Design review of a nanobody against a DUF736 protein

The target was a DUF736 domain-containing protein from Pseudomonadota, and the sequence used may be one domain of it: MANALGYVSETKTGFEGALAMMNLTAAIRIEKNAEKAADGQPDYRIFAGETSTEIGGGWLRKAKASGREYVSITLADPQIGPRKIYANLAPVKGKKGRHVILWNPRD

Its binding site was a set of largely nonpolar strands, bordered by the N-terminal segment and several loops. The starting binder was a 121-residue nanobody (VHH): EVQLVESGGGVVQPGGSLRLSCAASGFTVSKGDLYWYRQAAGIERELIARIFAIGGILYVDSVKGRFTISRDNSENTMYLQMNSLRAEDTGLYYCAKLNVDMGDITADDIWGQGTLVTVSS

The two are predicted to dock like this:
């Protein structure tokens, strides 16, 4: 079962919203990386909390079923936990610009 | 087909209590990540409580200590026990479930019809 880690809405420069996990609630911003120059660099940089601490990165991917682009994210910060968290931004049907942060357990 | 049906709303005096039910079909409540929302007249729906599939619970500050979310797996039903009700709790109460498509990376909210709670003297 996939679990929602939070919600974000599109902005002019990326996404903003909140993490809403059992042990963590925090503001989150996912910002387009204007200086993406090389493969392997993230398409987005991710910031959390009142101090805007950088906690991860995001990458554009394509869904296997439809070829539709979506954002995949990785969160890696001691305050989140000792392990990286992988998730996808899944658009919510009928809610323009709104996405759920959908936990993606690593296979 | 996934469906949610709320019940238990009514008219109650300030300080009173009500228990709302959210009967589910098409999935097992014990494995669901489920929500209660409310909507006062002229305002957008607001989240008030969430019960996680693994059993954790999150409440918004305005209802902490007064409302309790729970579920009964034998009845496939989620509940919201509302105590110490106030006039500002008046509104239409919805339960909701998030459906996800892991292959297409999309989501869809499933809502019940709502049940009306009126807190008035």
């Amino acid at each position: 079962m996939a679990n929602a880690l939070g919600y974000v809405s599109e902005t002019k420069t990326g996404f903003e919203g909140a993490l809403a996990m059992m042990n963590l609630t925090a503001a989150i911003r996912i910002e387009k990386n204007a200086e993406k120059a090389a493969d392997g660099q993230p398409d987005y940089r991710i910031f959390a909390g009142e101090t805007s601490t950088e906690i991860g990165g995001g990458w554009l991917r394509k869904a296997k079923a439809s070829g539709r682009e979506y954002v995949s994210i990785t969160l890696a910060d001691p305050q989140i936990g000792p392990r990286k968290i992988y998730a996808n931004l899944a658009p919510v049907k009928g809610k323009k610009g709104r996405h759920v942060i959908l936990w993606n357990p690593r296979d | 087909e996934v469906q949610l049906v709320e019940s238990g709303g009514g008219v109650v005096q300030p300080g009173g209590s009500l228990r709302l039910s959210c009967a589910a079909s098409g999935f097992t409540v014990s494995k669901g990540d489920l929500y209660w929302y409310r909507q006062a007249a002229g305002i957008e729906r607001e989240l008030i409580a969430r019960i996680f599939a693994i059993g954790g619970i999150l409440y918004v500050d305005s209802v902490k200590g007064r409302f309790t979310i729970s579920r009964d797996n034998s009845e496939n039903t989620m509940y919201l026990q509302m105590n110490s009700l106030r006039a500002e709790d008046t509104g239409l109460y919805y339960c909701a479930k998030l459906n996800v498509d892991m292959g297409d990376i999309t989501a869809d909210d499933i809502w019940g019809q709502g049940t009306l709670v009126t807190v008035s003297s």

Numbering runs sequentially along each chain and does not follow an antibody scheme. Every structure and outcome here was computed, and nothing was measured.

In the starting model, the binder's CDR1 and CDR2 loops lay near target Y7 and A20. CDR3 covered target V100 and L102, paired its backbone with target P91 and K93, and reached target S66 and R68. A script chose the changes, all in the binder, and made each variant from the running best.

1. D109L improved predicted binding over the starting design and became the running best. The aspartate had formed a salt bridge with target K95, whereas the leucine lay against target V92, and binder L58 gained contact with target Y7. Covering a nonpolar side chain may have been worth more than a charge pair competing with water.

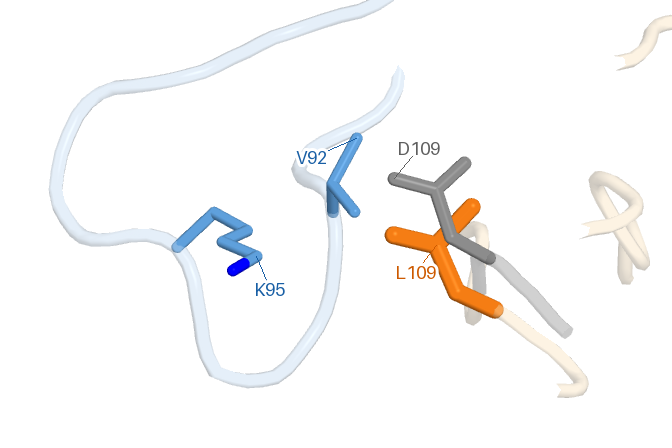
D109L is shown with the old side chain in gray, the new one in orange and target V92 and K95 in blue. These views use one predicted model apiece and draw its polar contacts as dashes; the text goes by what most predictions agree on, which may be fewer bonds.

2. D33K/I57V/L98Y/G103P greatly reduced predicted binding, and the binder could not be placed with confidence. In the running best, binder D33 hydrogen-bonded to the backbone of target A4, and binder L98 rested on target V100. Binder I57 and G103 only grazed the target. Lysine may have broken the hydrogen bond, tyrosine crowded the strand or proline strained CDR3, but these possibilities could not be separated.

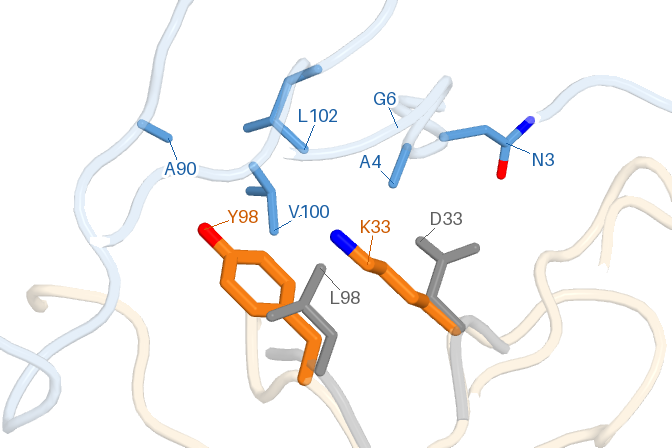
D33K and L98Y are overlaid on the earlier pose near target A4, V100 and L102.

3. With D33M/I54M, predicted binding was sharply reduced. Binder M33 still touched target A4 but lacked the aspartate's hydrogen bond to its backbone. Binder I54 had sat against target L5 and M21, while methionine merely brushed target N3 and M22. Binder F52 and L58 also lost contacts, although binder V100 gained one with target A2. The flexible methionines apparently made poor substitutes for a polar anchor, a branched side chain, or both.

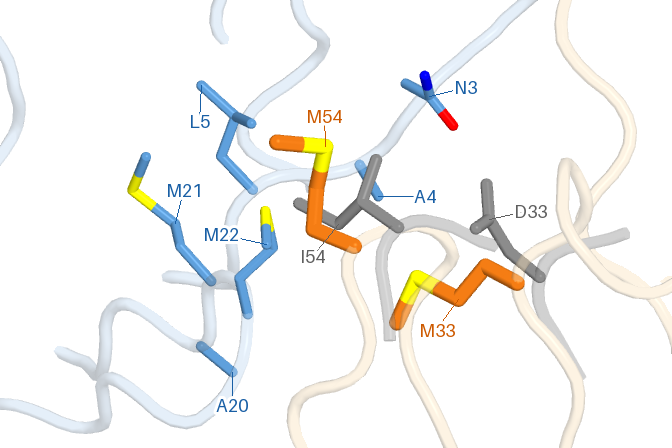
I54M and D33M appear beside target N3, A4, L5, M21 and M22.

4. I57M/D104N reduced predicted binding. Asparagine kept the aspartate's hydrogen bond to target S66 and the backbone hydrogen bond to target R68, and binder position 57 stayed at the fringe near target A20. The contacts did not explain the result, though removing a negative charge near target R68 may have contributed.

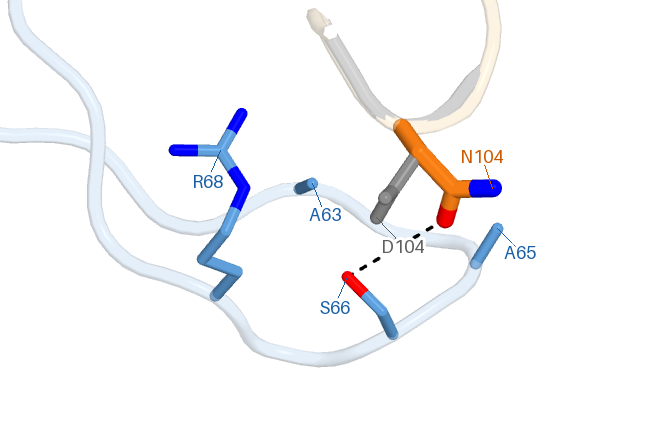
D104N is drawn with target A63, A65, S66 and R68.

5. D104I/I105F/A107M/L109W left predicted binding greatly reduced, with no reliable bound arrangement. Binder I105 had nestled among target Y70, N88 and A90, and binder A107 had made the backbone pairing with target P91 and K93. Enlarging both, while removing the polar partner of target S66 and putting tryptophan beside target V92, probably asked too much of a closely fitted loop.

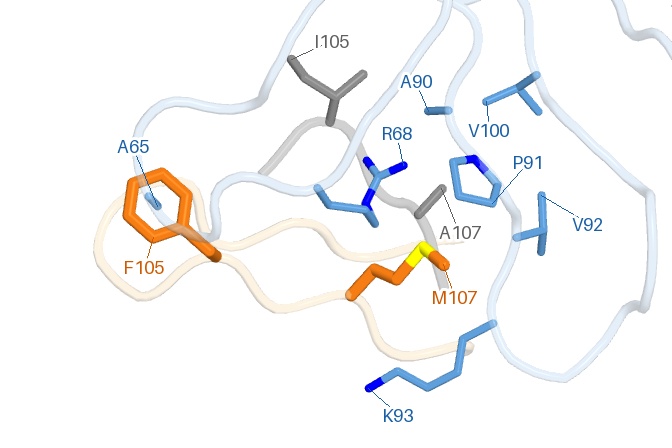
I105F and A107M are superimposed on the earlier pose near target R68, A90, P91 and V92.

6. F52Q, made alone, reduced predicted binding. The phenylalanine had covered target A4, G6 and A20. Glutamine instead hydrogen-bonded to the backbones of target A4 and A20, and binder Y35 gained a hydrogen bond to target Y7. However, binder I54 lost target L5, and binder L58 lost target Y7 and A18. The new polar bonds seemingly did not repay the lost nonpolar contact.

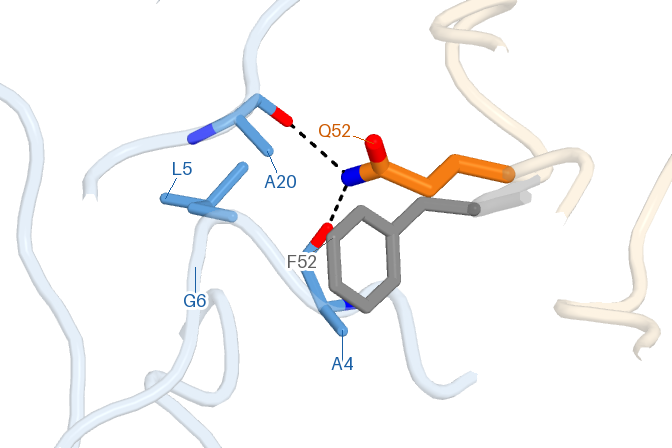
F52Q is shown against target A4, L5, G6 and A20.

7. For G56V/D104E, predicted binding was improved, and both changes entered the running best. Valine settled on target A20, which glycine had only skimmed. The longer glutamate kept the bonds to target S66 and R68, lay against target A65 and reached the backbones of target A65 and S66. Binder I54 traded target L5 for M22, and binder L58 lost target A18 and A20. Either the added nonpolar cover or the extra hydrogen bonding could have supplied the gain.

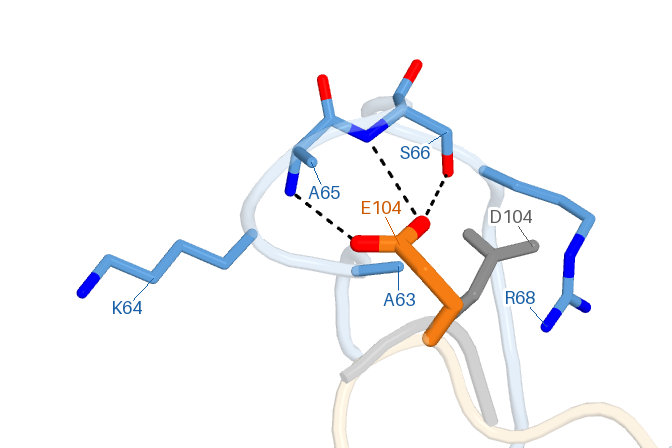
D104E appears alongside target A63, K64, A65, S66 and R68.

8. F52L/A53G/E104D/A107V improved predicted binding and became the running best, retaining G56V and D109L. Binder V107 preserved the backbone pairing and the contact with target V92, and also reached target V100 and L102, plausibly filling space that alanine had left open. The restored binder D104 gave up the glutamate's backbone bonds but formed a salt bridge with target R68. Binder L52 and G53 touched the target only lightly, while binder K31 and D33 gained contacts with target N3, perhaps because a smaller CDR2 made room. Binder I54 lost target M21 and M22, and binder Y37 lost target K95. No single change could be credited.

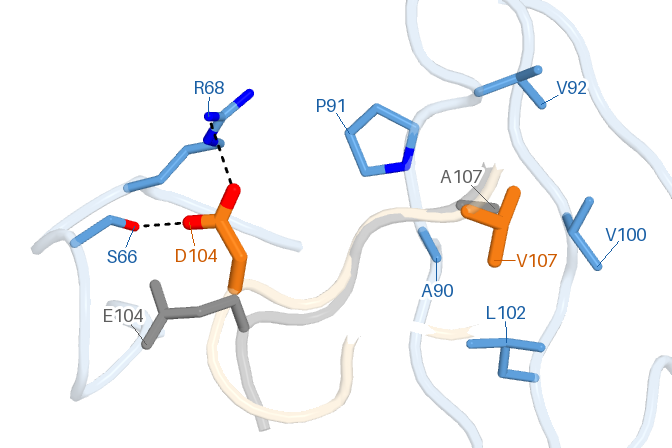
A107V and E104D are drawn with target S66, R68, V92, V100 and L102.

9. R50W/D108T resulted in reduced predicted binding. Binder R50 had lain against target Y7, which tryptophan hardly reached, while threonine kept the aspartate's contact with target K93. Binder L52 gained contact with target A4. A poorer fit at the tyrosine was one possible cause, and the loss of a negative charge beside the lysine was another.

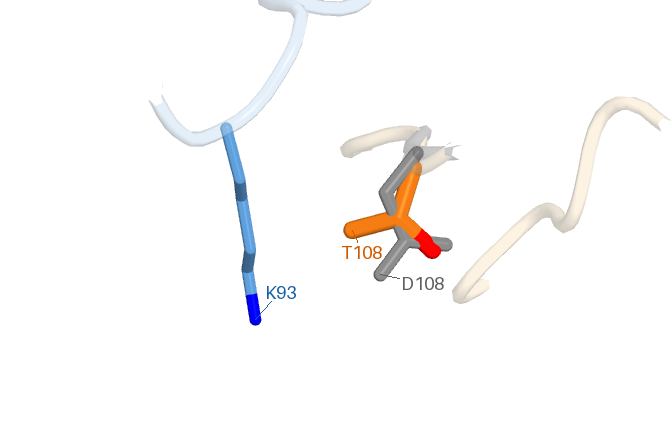
D108T is shown next to target K93.

10. V100A/V107I greatly reduced predicted binding and gave no dependable model of the complex. Both binder valines had touched target L102, and binder V107 also met target V92 and V100. Alanine may have uncovered part of this patch, or isoleucine may have overfilled it and disturbed the backbone pairing.

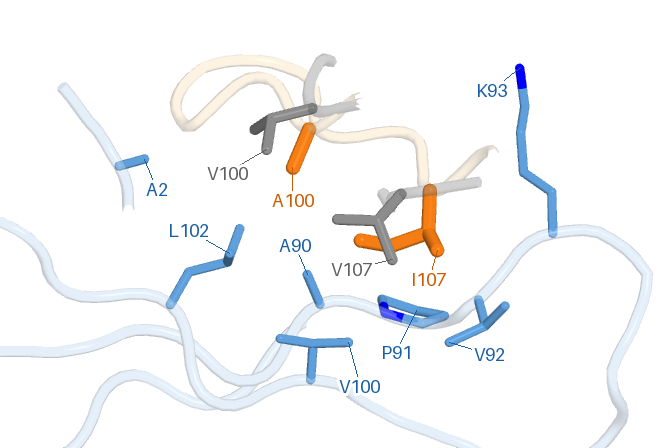
V107I and V100A are placed on the earlier pose near target P91, V92, V100 and L102.

11. After D33N/L52V, predicted binding was much reduced. Binder D33 had rested on target N3 and A4 and bonded to the A4 backbone, whereas asparagine bonded to the backbone of target A2. Valine kept only the leucine's faint contact with target Y7. Binder K31 lost its bond to target N3, and binder I54 moved from target L5 to M22. Together, these shifts suggested a loosened hold on the target's N-terminal segment.

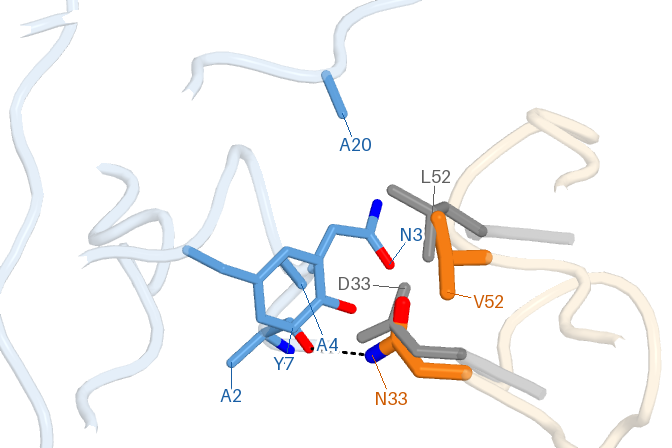
D33N and L52V appear with target A2, N3, A4, Y7 and A20.

12. L52F/L109D, a return to two starting residues, greatly reduced predicted binding and left the binder's placement uncertain. The earlier contacts offered little explanation, since binder L52 only grazed the target and binder L109 no longer had a steady partner. Phenylalanine may have ceased to fit the altered CDR2, or leucine at 109 may have helped shape CDR3.

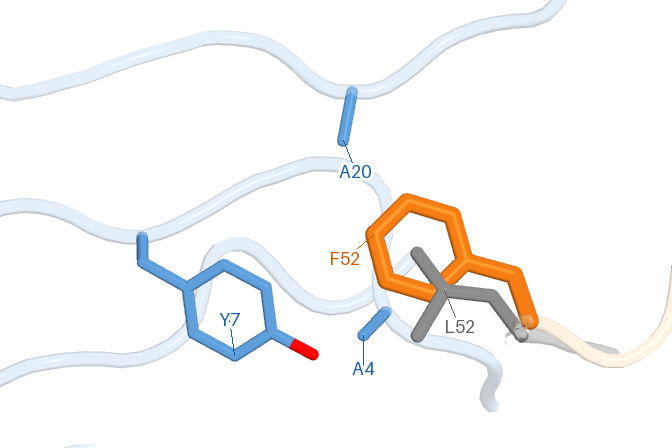
L52F is overlaid on the earlier pose beside target A4, Y7 and A20.

13. R50I by itself strongly reduced predicted binding. Isoleucine still lay against target Y7, and binder L52 and L58 gained contacts. Yet binder K31, D33 and I54 lost contacts with target N3, A4 and L5, respectively. Touching the tyrosine was therefore not enough, and the arginine's length or charge may have helped position the neighboring loops.

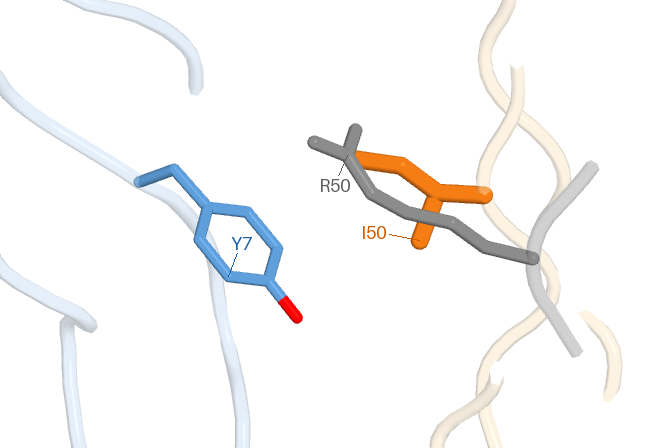
R50I is drawn with target Y7.

14. With R50Y/G55V/G103L/D104H, predicted binding was greatly reduced. The new valine and leucine found contacts on target M22 and A65, but binder Y50 met target A20 instead of Y7. Histidine lost the aspartate's bond to target S66 and its salt bridge with target R68, making only a backbone hydrogen bond to the latter. The same contacts with target N3, A4 and L5 disappeared as with R50I, which suggested that replacing the arginine was part of the cost.

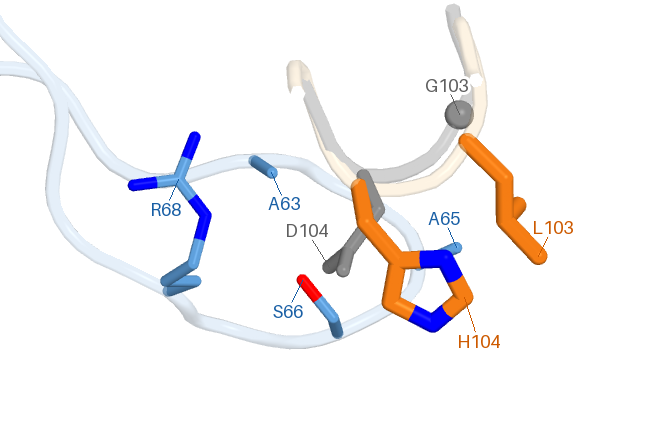
D104H and G103L are shown near target A63, A65, S66 and R68.

15. V56A/L58E/L98I/V107Y sharply reduced predicted binding, and no trustworthy pose emerged. Binder V56 had covered target A20, M21 and M22, with binder L58 at the edge of that patch. Binder L98 and V107 had both touched target V100. Less cover and a new charge may have hurt at the first patch, and altered branching or a bulky ring at the second.

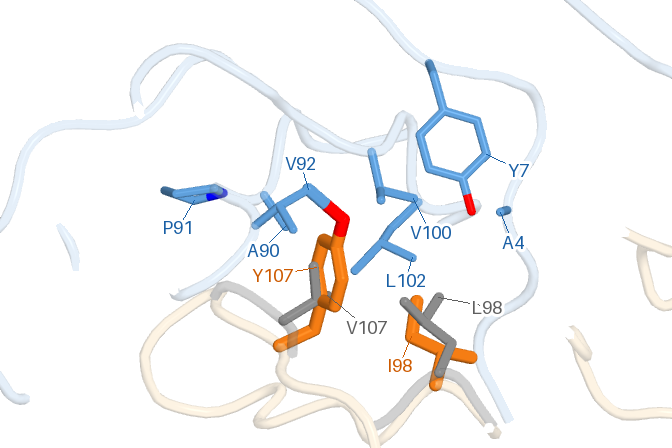
V107Y and L98I appear among target A90, P91, V92, V100 and L102.

16. D33N/V100I/T106S/V107Y gave greatly reduced predicted binding, without a well-defined complex. The changes altered the binder's anchor on target A4, enlarged both valines that met target L102, and removed a methyl group from binder T106, which had lain on target P91 and K93. D33N and V107Y had each appeared in an earlier losing variant, but neither was tested alone.

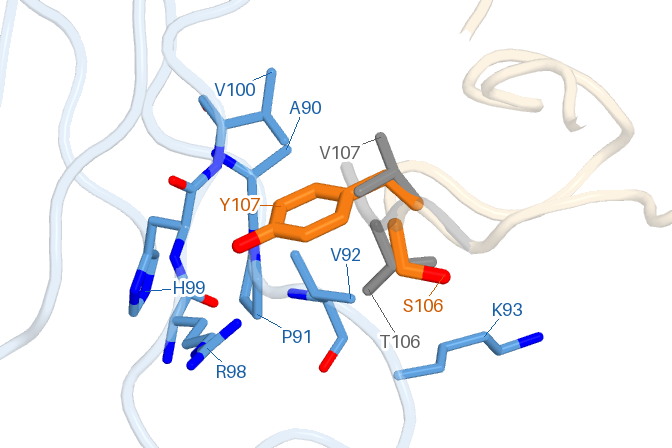
V107Y and T106S are superimposed on the earlier pose near target P91, V92, K93 and V100.

The best design overall was variant 8, whose predicted binding was greatly improved over the start and whose interface was modelled with confidence. It carried F52L/A53G/G56V/A107V/D109L: EVQLVESGGGVVQPGGSLRLSCAASGFTVSKGDLYWYRQAAGIERELIARILGIGVILYVDSVKGRFTISRDNSENTMYLQMNSLRAEDTGLYYCAKLNVDMGDITVDLIWGQGTLVTVSS

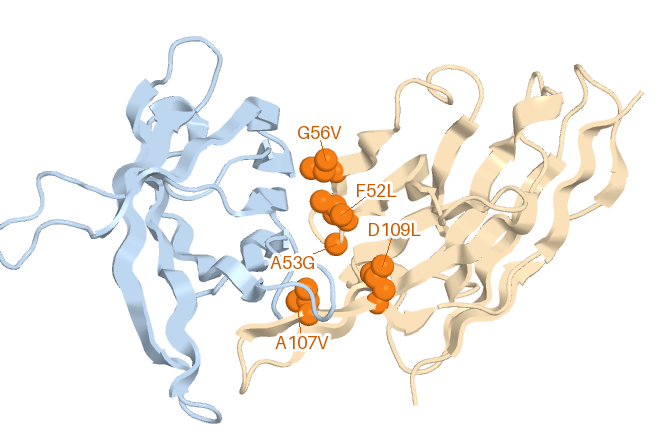
The final complex is shown with the target in pale blue, the binder in pale orange and the side chains that differ from the start as orange spheres.

The predictions favored a CDR3 that paired its backbone with target P91 and K93 and covered the nearby strands with moderately sized nonpolar side chains. Binder L98, V100, I105 and V107 supplied that cover, supported by binder M102 on target A2 and by binder T106 and D108 on target K93. Every running best had an acid at binder 104, beside target S66 and R68. Leucine was preferred to aspartate at binder 109, although its direct contact did not persist.

Across CDR1 and CDR2, the predictions favored holding target N3, A4 and L5 through the binder's K31 backbone, D33 and I54. Binder Y35 and R50 met target Y7, and a small hydrophobic residue at binder 56 covered target A20 to M22. The clearest changes to avoid were R50I and F52Q, each of which reduced predicted binding alone. Evidence from combined changes also argued against replacing binder D33, removing the acid at 104, resizing binder V100, or putting anything larger than valine at 107.